# Side-chain swaps in a minibinder for a Spo0A homolog

The target was the stage 0 sporulation protein A homolog from Eubacteriales.

Target sequence: MTKVAIVDDQNITRQFFSYFIKDSAEFELVATLKDGEEAISFCKNNAVDLILMDIVMVGGMNGLDASREIKAIRPSIKIIIITSMPEVSYIEKAREIGVDSFWYKELEEVPILTVMERTMKGEHIYPDSTPELMIGNAKSTEFTDMELEILREVTTGATNKEISEKLFVSPATVNYYINDLLVKTGYKNRVQLAVKARLEGLVISDEKNEDN

Starting binder sequence: MTEEEKEKYVEYLEERSPVILDERLRKTILRQLKIILKENDKLFEILYEFLYNVIKEKEKENQ

This is the structural model for those sequences.
């Protein structure tokens, strides 16, 4: 049986996908792990054939960095990135790392078990070269890296001063980028920009960590 | 269970899940349920029961 690990920071996500694997005659679930550090440690000490790897994991190493390390240690392990992030640069980075397949959580019509089966047969299932998602009036490919970083910070509720300090730019520069984002997206104001960007899945709420 | 019955169960989850699931996870779960309802009755029932119980537990907490 093919030995599978799931790596995702959300417990309900790990549980949901575990049922798919437990129902399969071909796959054996050997671990559910909460971040990239746990995934690397598990791969060093245990047999794993396939990893379902999320990219963004709160409080831990992200899935792209973890995939890079795992591929360096054990190149034969197959890795499927599972993500909600529409950023095109993640696909390019995944290809450079040698990630075997890439699966958008909210967009894919193909069942996850089918992607797993095809990946183990040597297929590389990636979205088409440009999964252009619309963010208001803008295509997801029209944003610069700085615009995406600012957008991500805006969705967390950060002030211009807080963004400026984190990204090492002036508050006036932050305001320039926010206004440019509003023009590109057609959103009316910063609040709408933040809400709509969160609904399109750029930032997941961190409320569970705050309640501890 | 017929496909029509399973579709009504998915509609129930779709109506009730926004209160307790973030939108990314909700979209993922609902999409995968819609795919498996045509292909795998056993897995559909297991996943539906799991999600139904998650929703009911959260609804009790919010009362």
């Amino acid at each position: 049986m093919t030995k599978v690990a799931i790596v995702d920071d959300q417990n309900i996500t790990r549980q949901f996908f575990s049922y798919f694997i437990k129902d399969s005659a071909e796959f054996e679930l050997v671990a559910t792990l909460k971040d990239g550090e746990e995934a690397i440690s598990f791969c060093k000490n245990n047999a794993v054939d396939l990893i379902l790897m999320d990219i963004v994991m709160v409080g831990g190493m992200n899935g792209l960095d973890a995939s890079r390390e795992i591929k360096a240690i054990r190149p034969s392990i197959k890795i499927i990135i599972i993500t909600s992030m529409p950023e095109v640069s993640y696909i390019e980075k995944a290809r450079e790392i040698g990630v075997d397949s890439f699966w958008y959580k909210e967009l894919e019509e193909v069942p996850i078990l089918t992607v797993m089966e095809r990946t183990m047969k040597g297929e590389h299932i990636y979205p088409d070269s440009t999964p252009e998602l619309m963010i208001g009036n803008a295509k997801s490919t029209e944003f610069t890296d700085m615009e995406l970083e600012i957008l991500r910070e805006v969705t967390t509720g950060a002030t211009n001063k807080e963004i400026s300090e984190k990204l090492f730019v002036s508050p006036a520069t932050v305001n320039y980028y926010i206004n440019d984002l509003l023009v590109k997206t057609g959103y009316k104001n910063r609040v709408q920009l933040a809400v709509k960007a969160r609904l399109e899945g750029l930032v997941i709420s961190d409320e569970k960590n705050e309640d501890n | 269970m017929t496909e029509e019955e399973k579709e009504k169960y998915v509609e129930y989850l779709e109506e009730r899940s926004p209160v307790i699931l973030d939108e990314r996870l909700r979209k993922t779960i609902l999409r995968q349920l819609k795919i498996i309802l045509k292909e795998n009755d056993k897995l559909f029932e297991i996943l539906y029961e799991f999600l139904y119980n998650v929703i009911k537990e959260k609804e009790k907490e919010n009362q």

All structures and binding changes described here were predicted by computation, and none was measured.

## The helices facing target F16

The first variant was R31K/L47P. Binder R31 had hydrogen-bonded to the backbone of target E106, touched L107 and E108, and formed a salt bridge with E109, while binder L47 had rested on target F16, Y19 and F20. Compared with the starting design, the variant showed a large loss of predicted affinity. It could not be placed reliably on the target. Proline probably disrupted helix 3, although the swaps were not tested separately.

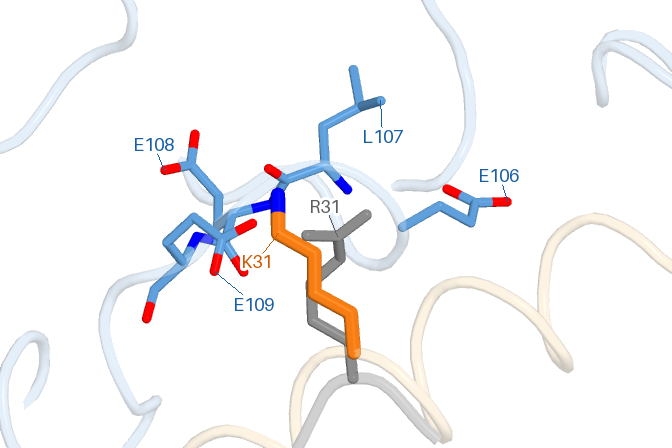
R31K near target E106, L107, E108 and E109, with the variant laid onto the earlier pose (old side chain gray, new one orange, target residues blue). Here and below, any dashes link polar atoms that lie close in one sampled model; some don't hold up in repeat predictions, and the text doesn't count them.

I29L changed a helix 2 residue that lay against target F16. Predicted binding improved, and this variant became the current lead. L29 still met F16, while binder R31 gained a hydrogen bond to the target L107 backbone and binder Q32 reached target F17. Contacts with target S84 and T13 were lost. Moving the side-chain branch away from the backbone may have let the helix settle better.

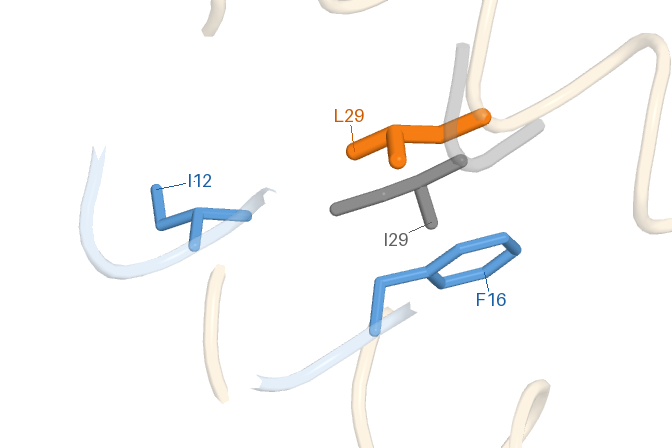
I29L beside target I12 and F16.

L29Q/L47I replaced two leucines that shared target F16, with L47 also touching target Y19 and F20. Checked in silico, the pair looked like a severe downgrade. No dependable bound arrangement emerged. A polar amide may have suited the aromatic surface poorly, or isoleucine may have fitted badly in helix 3.

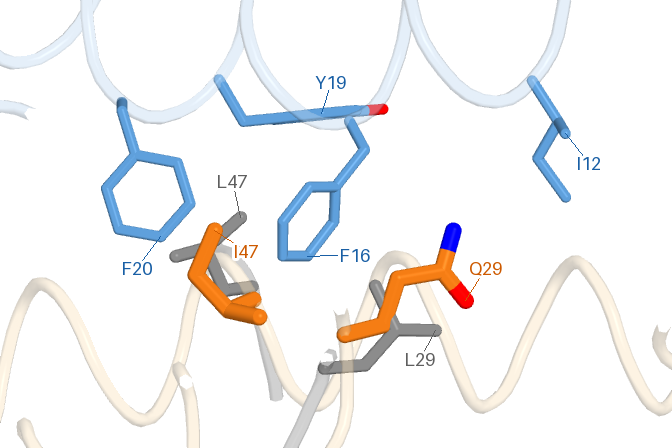
L47I and L29Q with target I12, F16, Y19 and F20.

In T28P/F50G, the old threonine had contacted target F17 and K105, and the phenylalanine had covered target I12, Q15, F16 and Y19. The pair amounted to a major downgrade in predicted binding. The binder's position again became uncertain. Either swap could have been responsible, since proline and glycine both tend to destabilize helices and glycine also removed a broad nonpolar surface.

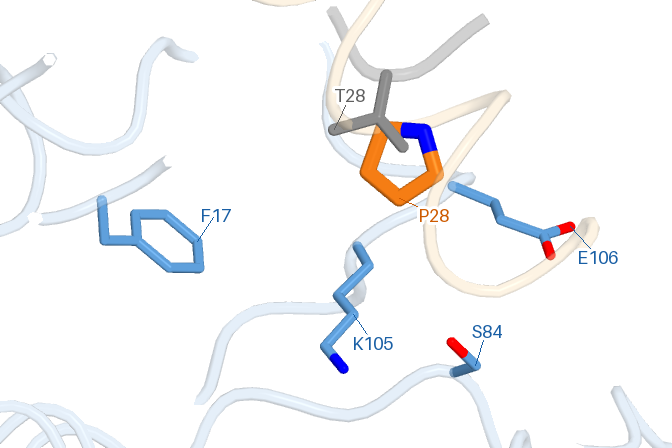
T28P among target F17, S84, K105 and E106.

## Helix 2 and the loop before it

D22S altered a loop residue with no consistent target contact. Once the swap was made, the modelled interaction was weakened. S22 touched target E210, and binder R24 regained target S84, so the contacts did not explain the loss.

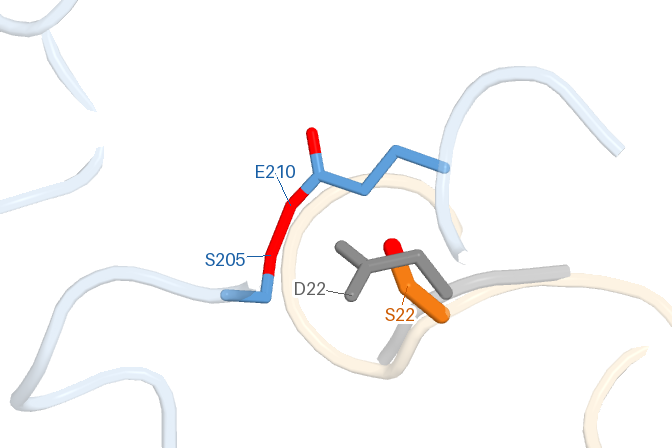
D22S near target S205 and E210, with the old binder laid onto the new pose.

T28N exchanged the threonine lying against target F17 and K105. Afterward, the binder was predicted to hold the target more loosely than the current lead did. N28 kept K105 but lost F17, although binder R24 picked up target S84 and L133. Threonine's methyl group may have suited the F17 ring better than an amide did.

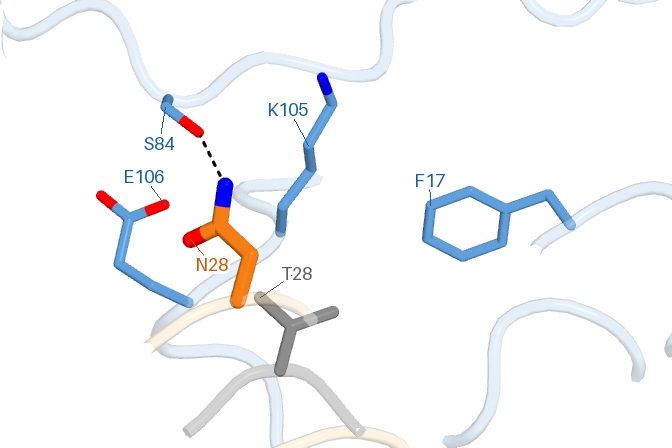
T28N with target F17, S84, K105 and E106.

K27R replaced a lysine that only grazed target E106. Relative to the current lead, this variant showed a gain in predicted affinity, and it was carried forward. R27 lay against E106 and formed a salt bridge with it. Arginine's longer reach and broad charged group probably engaged the carboxylate more readily.

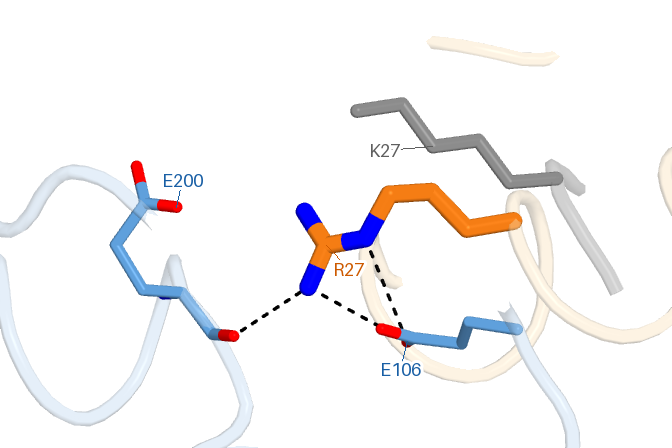
K27R beside target E106 and E200.

T28W put tryptophan in place of the threonine that contacted target F17 and K105. Predicted binding worsened sharply. W28 touched target T13, F16, F17, W103, K105 and E106 and hydrogen-bonded to the K105 backbone. Binder R24 also gained contacts, including a salt bridge with target E106, but binder R27 lost its own bridge there, and binder R31 lost its bond to the target L107 backbone. The bulky ring may have made its contacts at the cost of displacing its neighbors.

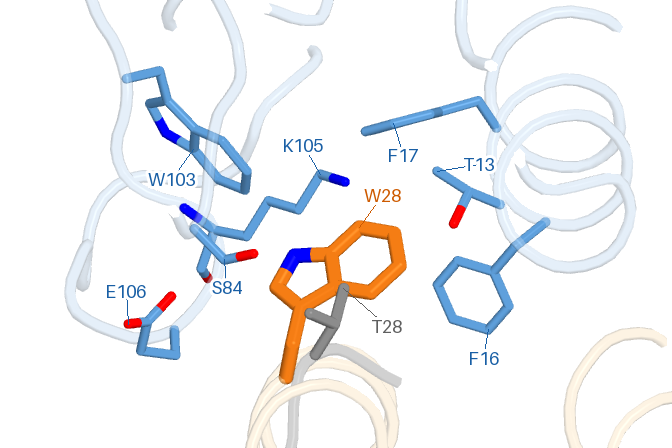
T28W among target T13, F16, F17, S84, W103, K105 and E106.

Q32M changed a glutamine that sat against target F16, F17 and W103 and hydrogen-bonded to the K105 backbone. In the prediction, it looked like a large step down. M32 kept the aromatic contacts and added target F20, but the hydrogen bond was gone. Binder T28 also lost target F17, and binder R24 came near the like charge of target K105. The site seemed to need a hydrogen-bond donor despite its aromatic surroundings.

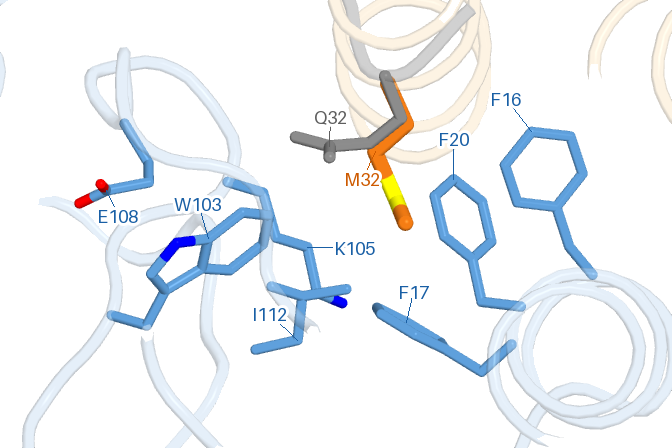
Q32M with target F16, F17, F20, W103, K105, E108 and I112.

Before R31K/E39R, binder R31 touched target E106 and L107 and bonded to the backbone of E106, L107 and E108, while binder E39 only brushed target P111. The pair counted as an upgrade to predicted binding, and both swaps were kept. K31 still touched E106 and L107 but traded the backbone bonds for a salt bridge with target E109, and R39 settled against P111. Replacing a negative charge with a positive one near this acidic loop may also have helped, but neither swap could be credited alone.

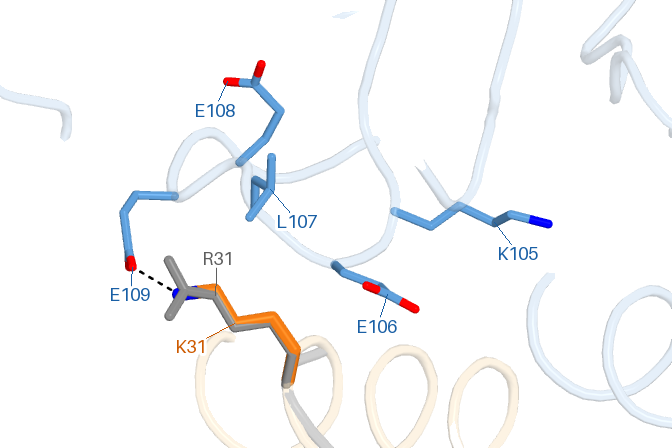
R31K beside target K105, E106, L107, E108 and E109, with the old binder laid onto the new pose.

K31R/Q32H replaced the lysine paired with target E109 and the glutamine that met target F16, F17, W103 and the K105 backbone. With both swaps made, the computed interaction was weaker than in the current lead. R31 bonded to the target E106 backbone but lacked the salt bridge, while H32 kept the glutamine's contacts, hydrogen bond included. The missing bridge, the stiffer histidine ring or both could have been the cause.

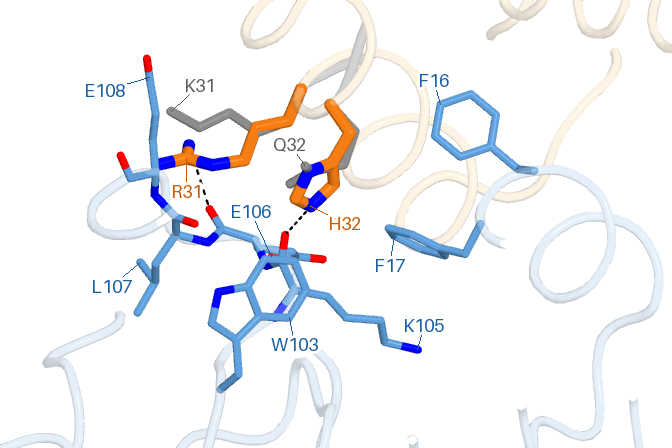
Q32H and K31R with target F16, F17, W103, K105, E106, L107 and E108, the old binder laid onto the new pose.

P18K/Q32N changed a helix 1 proline with no lasting target contact, along with the same glutamine at the target's aromatic patch and K105 backbone. The binder was then predicted to grip more tightly, and it became the current lead. K18 made no regular contact either. N32 kept F16, F17 and the hydrogen bond but let go of target W103. Binder D22 gained a hydrogen bond to target Q10 and binder L29 reached target I12, while binder L51 left target F16. The shorter amide may have reseated the helix, though removing the proline could also have mattered.

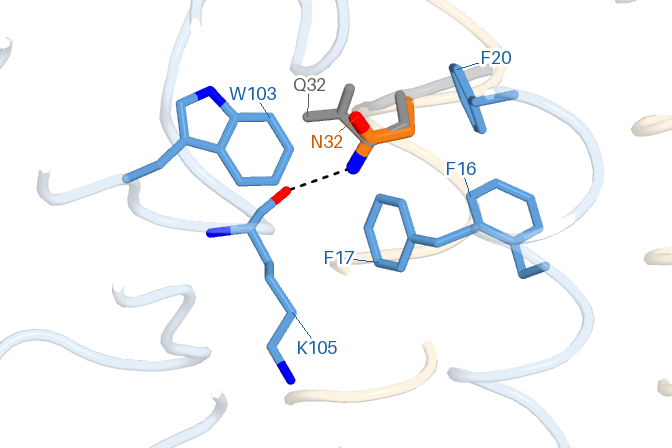
Q32N among target F16, F17, F20, W103 and K105, with the old binder laid onto the new pose.

D22S came up again, now with the aspartate hydrogen-bonded to target Q10. Against the current lead, the variant showed a loss of predicted affinity. S22 found no stable partner, while binder L51 returned to target F16. Losing the Q10 bond may have contributed, but the same swap had fared worse before that bond existed, so aspartate perhaps also supported the loop's shape.

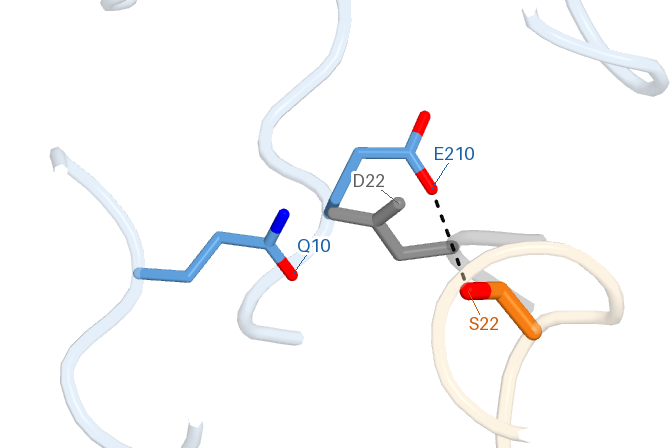
D22S with target Q10 and E210.

## Helix 3, its preceding loop and the chain ends

In N40D/L47M, the old asparagine had hydrogen-bonded to target D23, and the leucine had lain on target F16, Y19 and F20. Computed binding worsened greatly. D40 lost the bond and put a negative charge beside D23, M47 kept the leucine's partners, and binder I35 lost target E109. Charge repulsion was the likelier cause, although a cost from methionine could not be excluded.

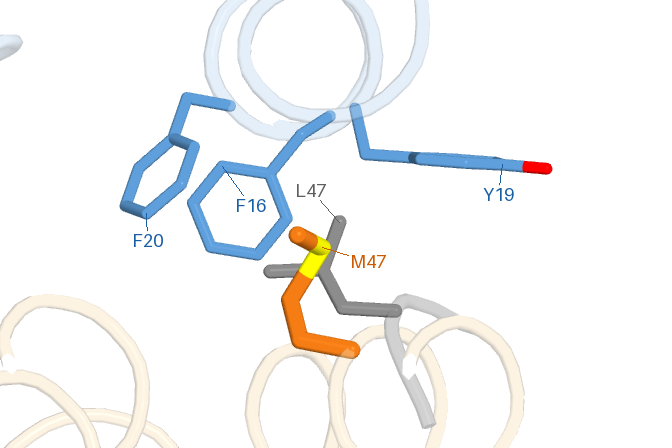
L47M against target F16, Y19 and F20.

E3Q/K60R altered residues in helices 1 and 3 that had no persistent contact with the target. In silico, it looked like a wash, and the current lead stayed. Neither new side chain engaged the target, which probably explained the indifference.

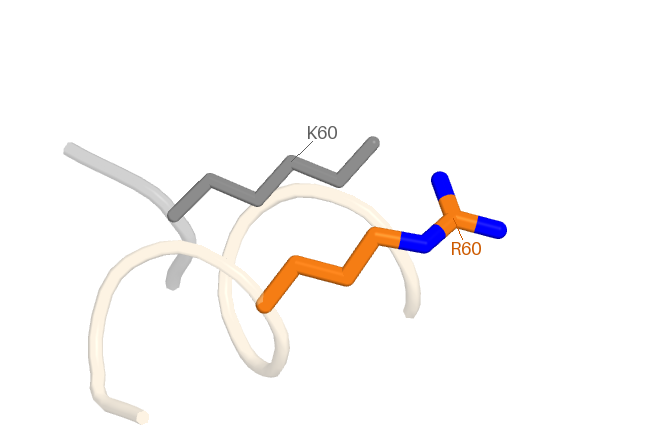
K60R, with no target residue close enough to be drawn.

I46Q replaced a helix 3 isoleucine that leaned on target Y19. It was a roughly neutral swap for predicted binding and was not kept. Q46 still touched Y19, and binder R24 gained a hydrogen bond to the target G201 backbone. Glutamine's methylene groups may have been enough for this contact.

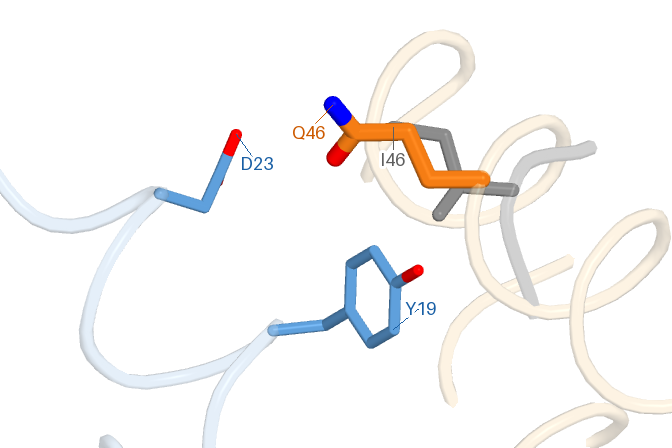
I46Q beside target Y19 and D23.

## The whole interface

The best design carried P18K/K27R/I29L/R31K/Q32N/E39R. It was predicted to bind far better than the starting design, and its interface was modelled with confidence.

Final binder sequence: MTEEEKEKYVEYLEERSKVILDERLRRTLLKNLKIILKRNDKLFEILYEFLYNVIKEKEKENQ

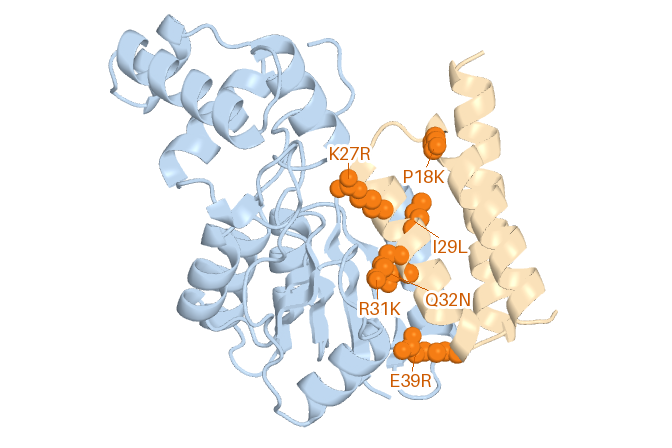
The final complex, with the target pale blue, the binder pale orange and the side chains that differ from the start as orange spheres.

The predictions favored a nonpolar binder face over target I12, F16, Y19 and F20, supplied by binder L25, L29, I36, L43, L47, F50 and V54. Leucine did better than isoleucine at binder position 29, while position 46 tolerated glutamine. Beside target F17 and K105, they favored compact side chains: threonine at binder position 28, and an amide at position 32 that could bond to the target backbone.

Around this core, the favored design placed binder R27 by target E106 and E200, binder K31 by target E109 and binder R39 on target P111, the latter two swaps having arrived together. It also kept hydrogen bonds from binder D22 to target Q10 and from binder N40 to target D23.

The predictions argued against serine at binder position 22, asparagine or tryptophan at 28, and methionine at 32. Less directly, paired swaps argued against proline or glycine in the contacting helices, a polar residue at 29, and a negative charge facing target D23. Extra contacts did not improve predicted binding when a bulky or nonpolar swap gained them at the expense of existing polar ones.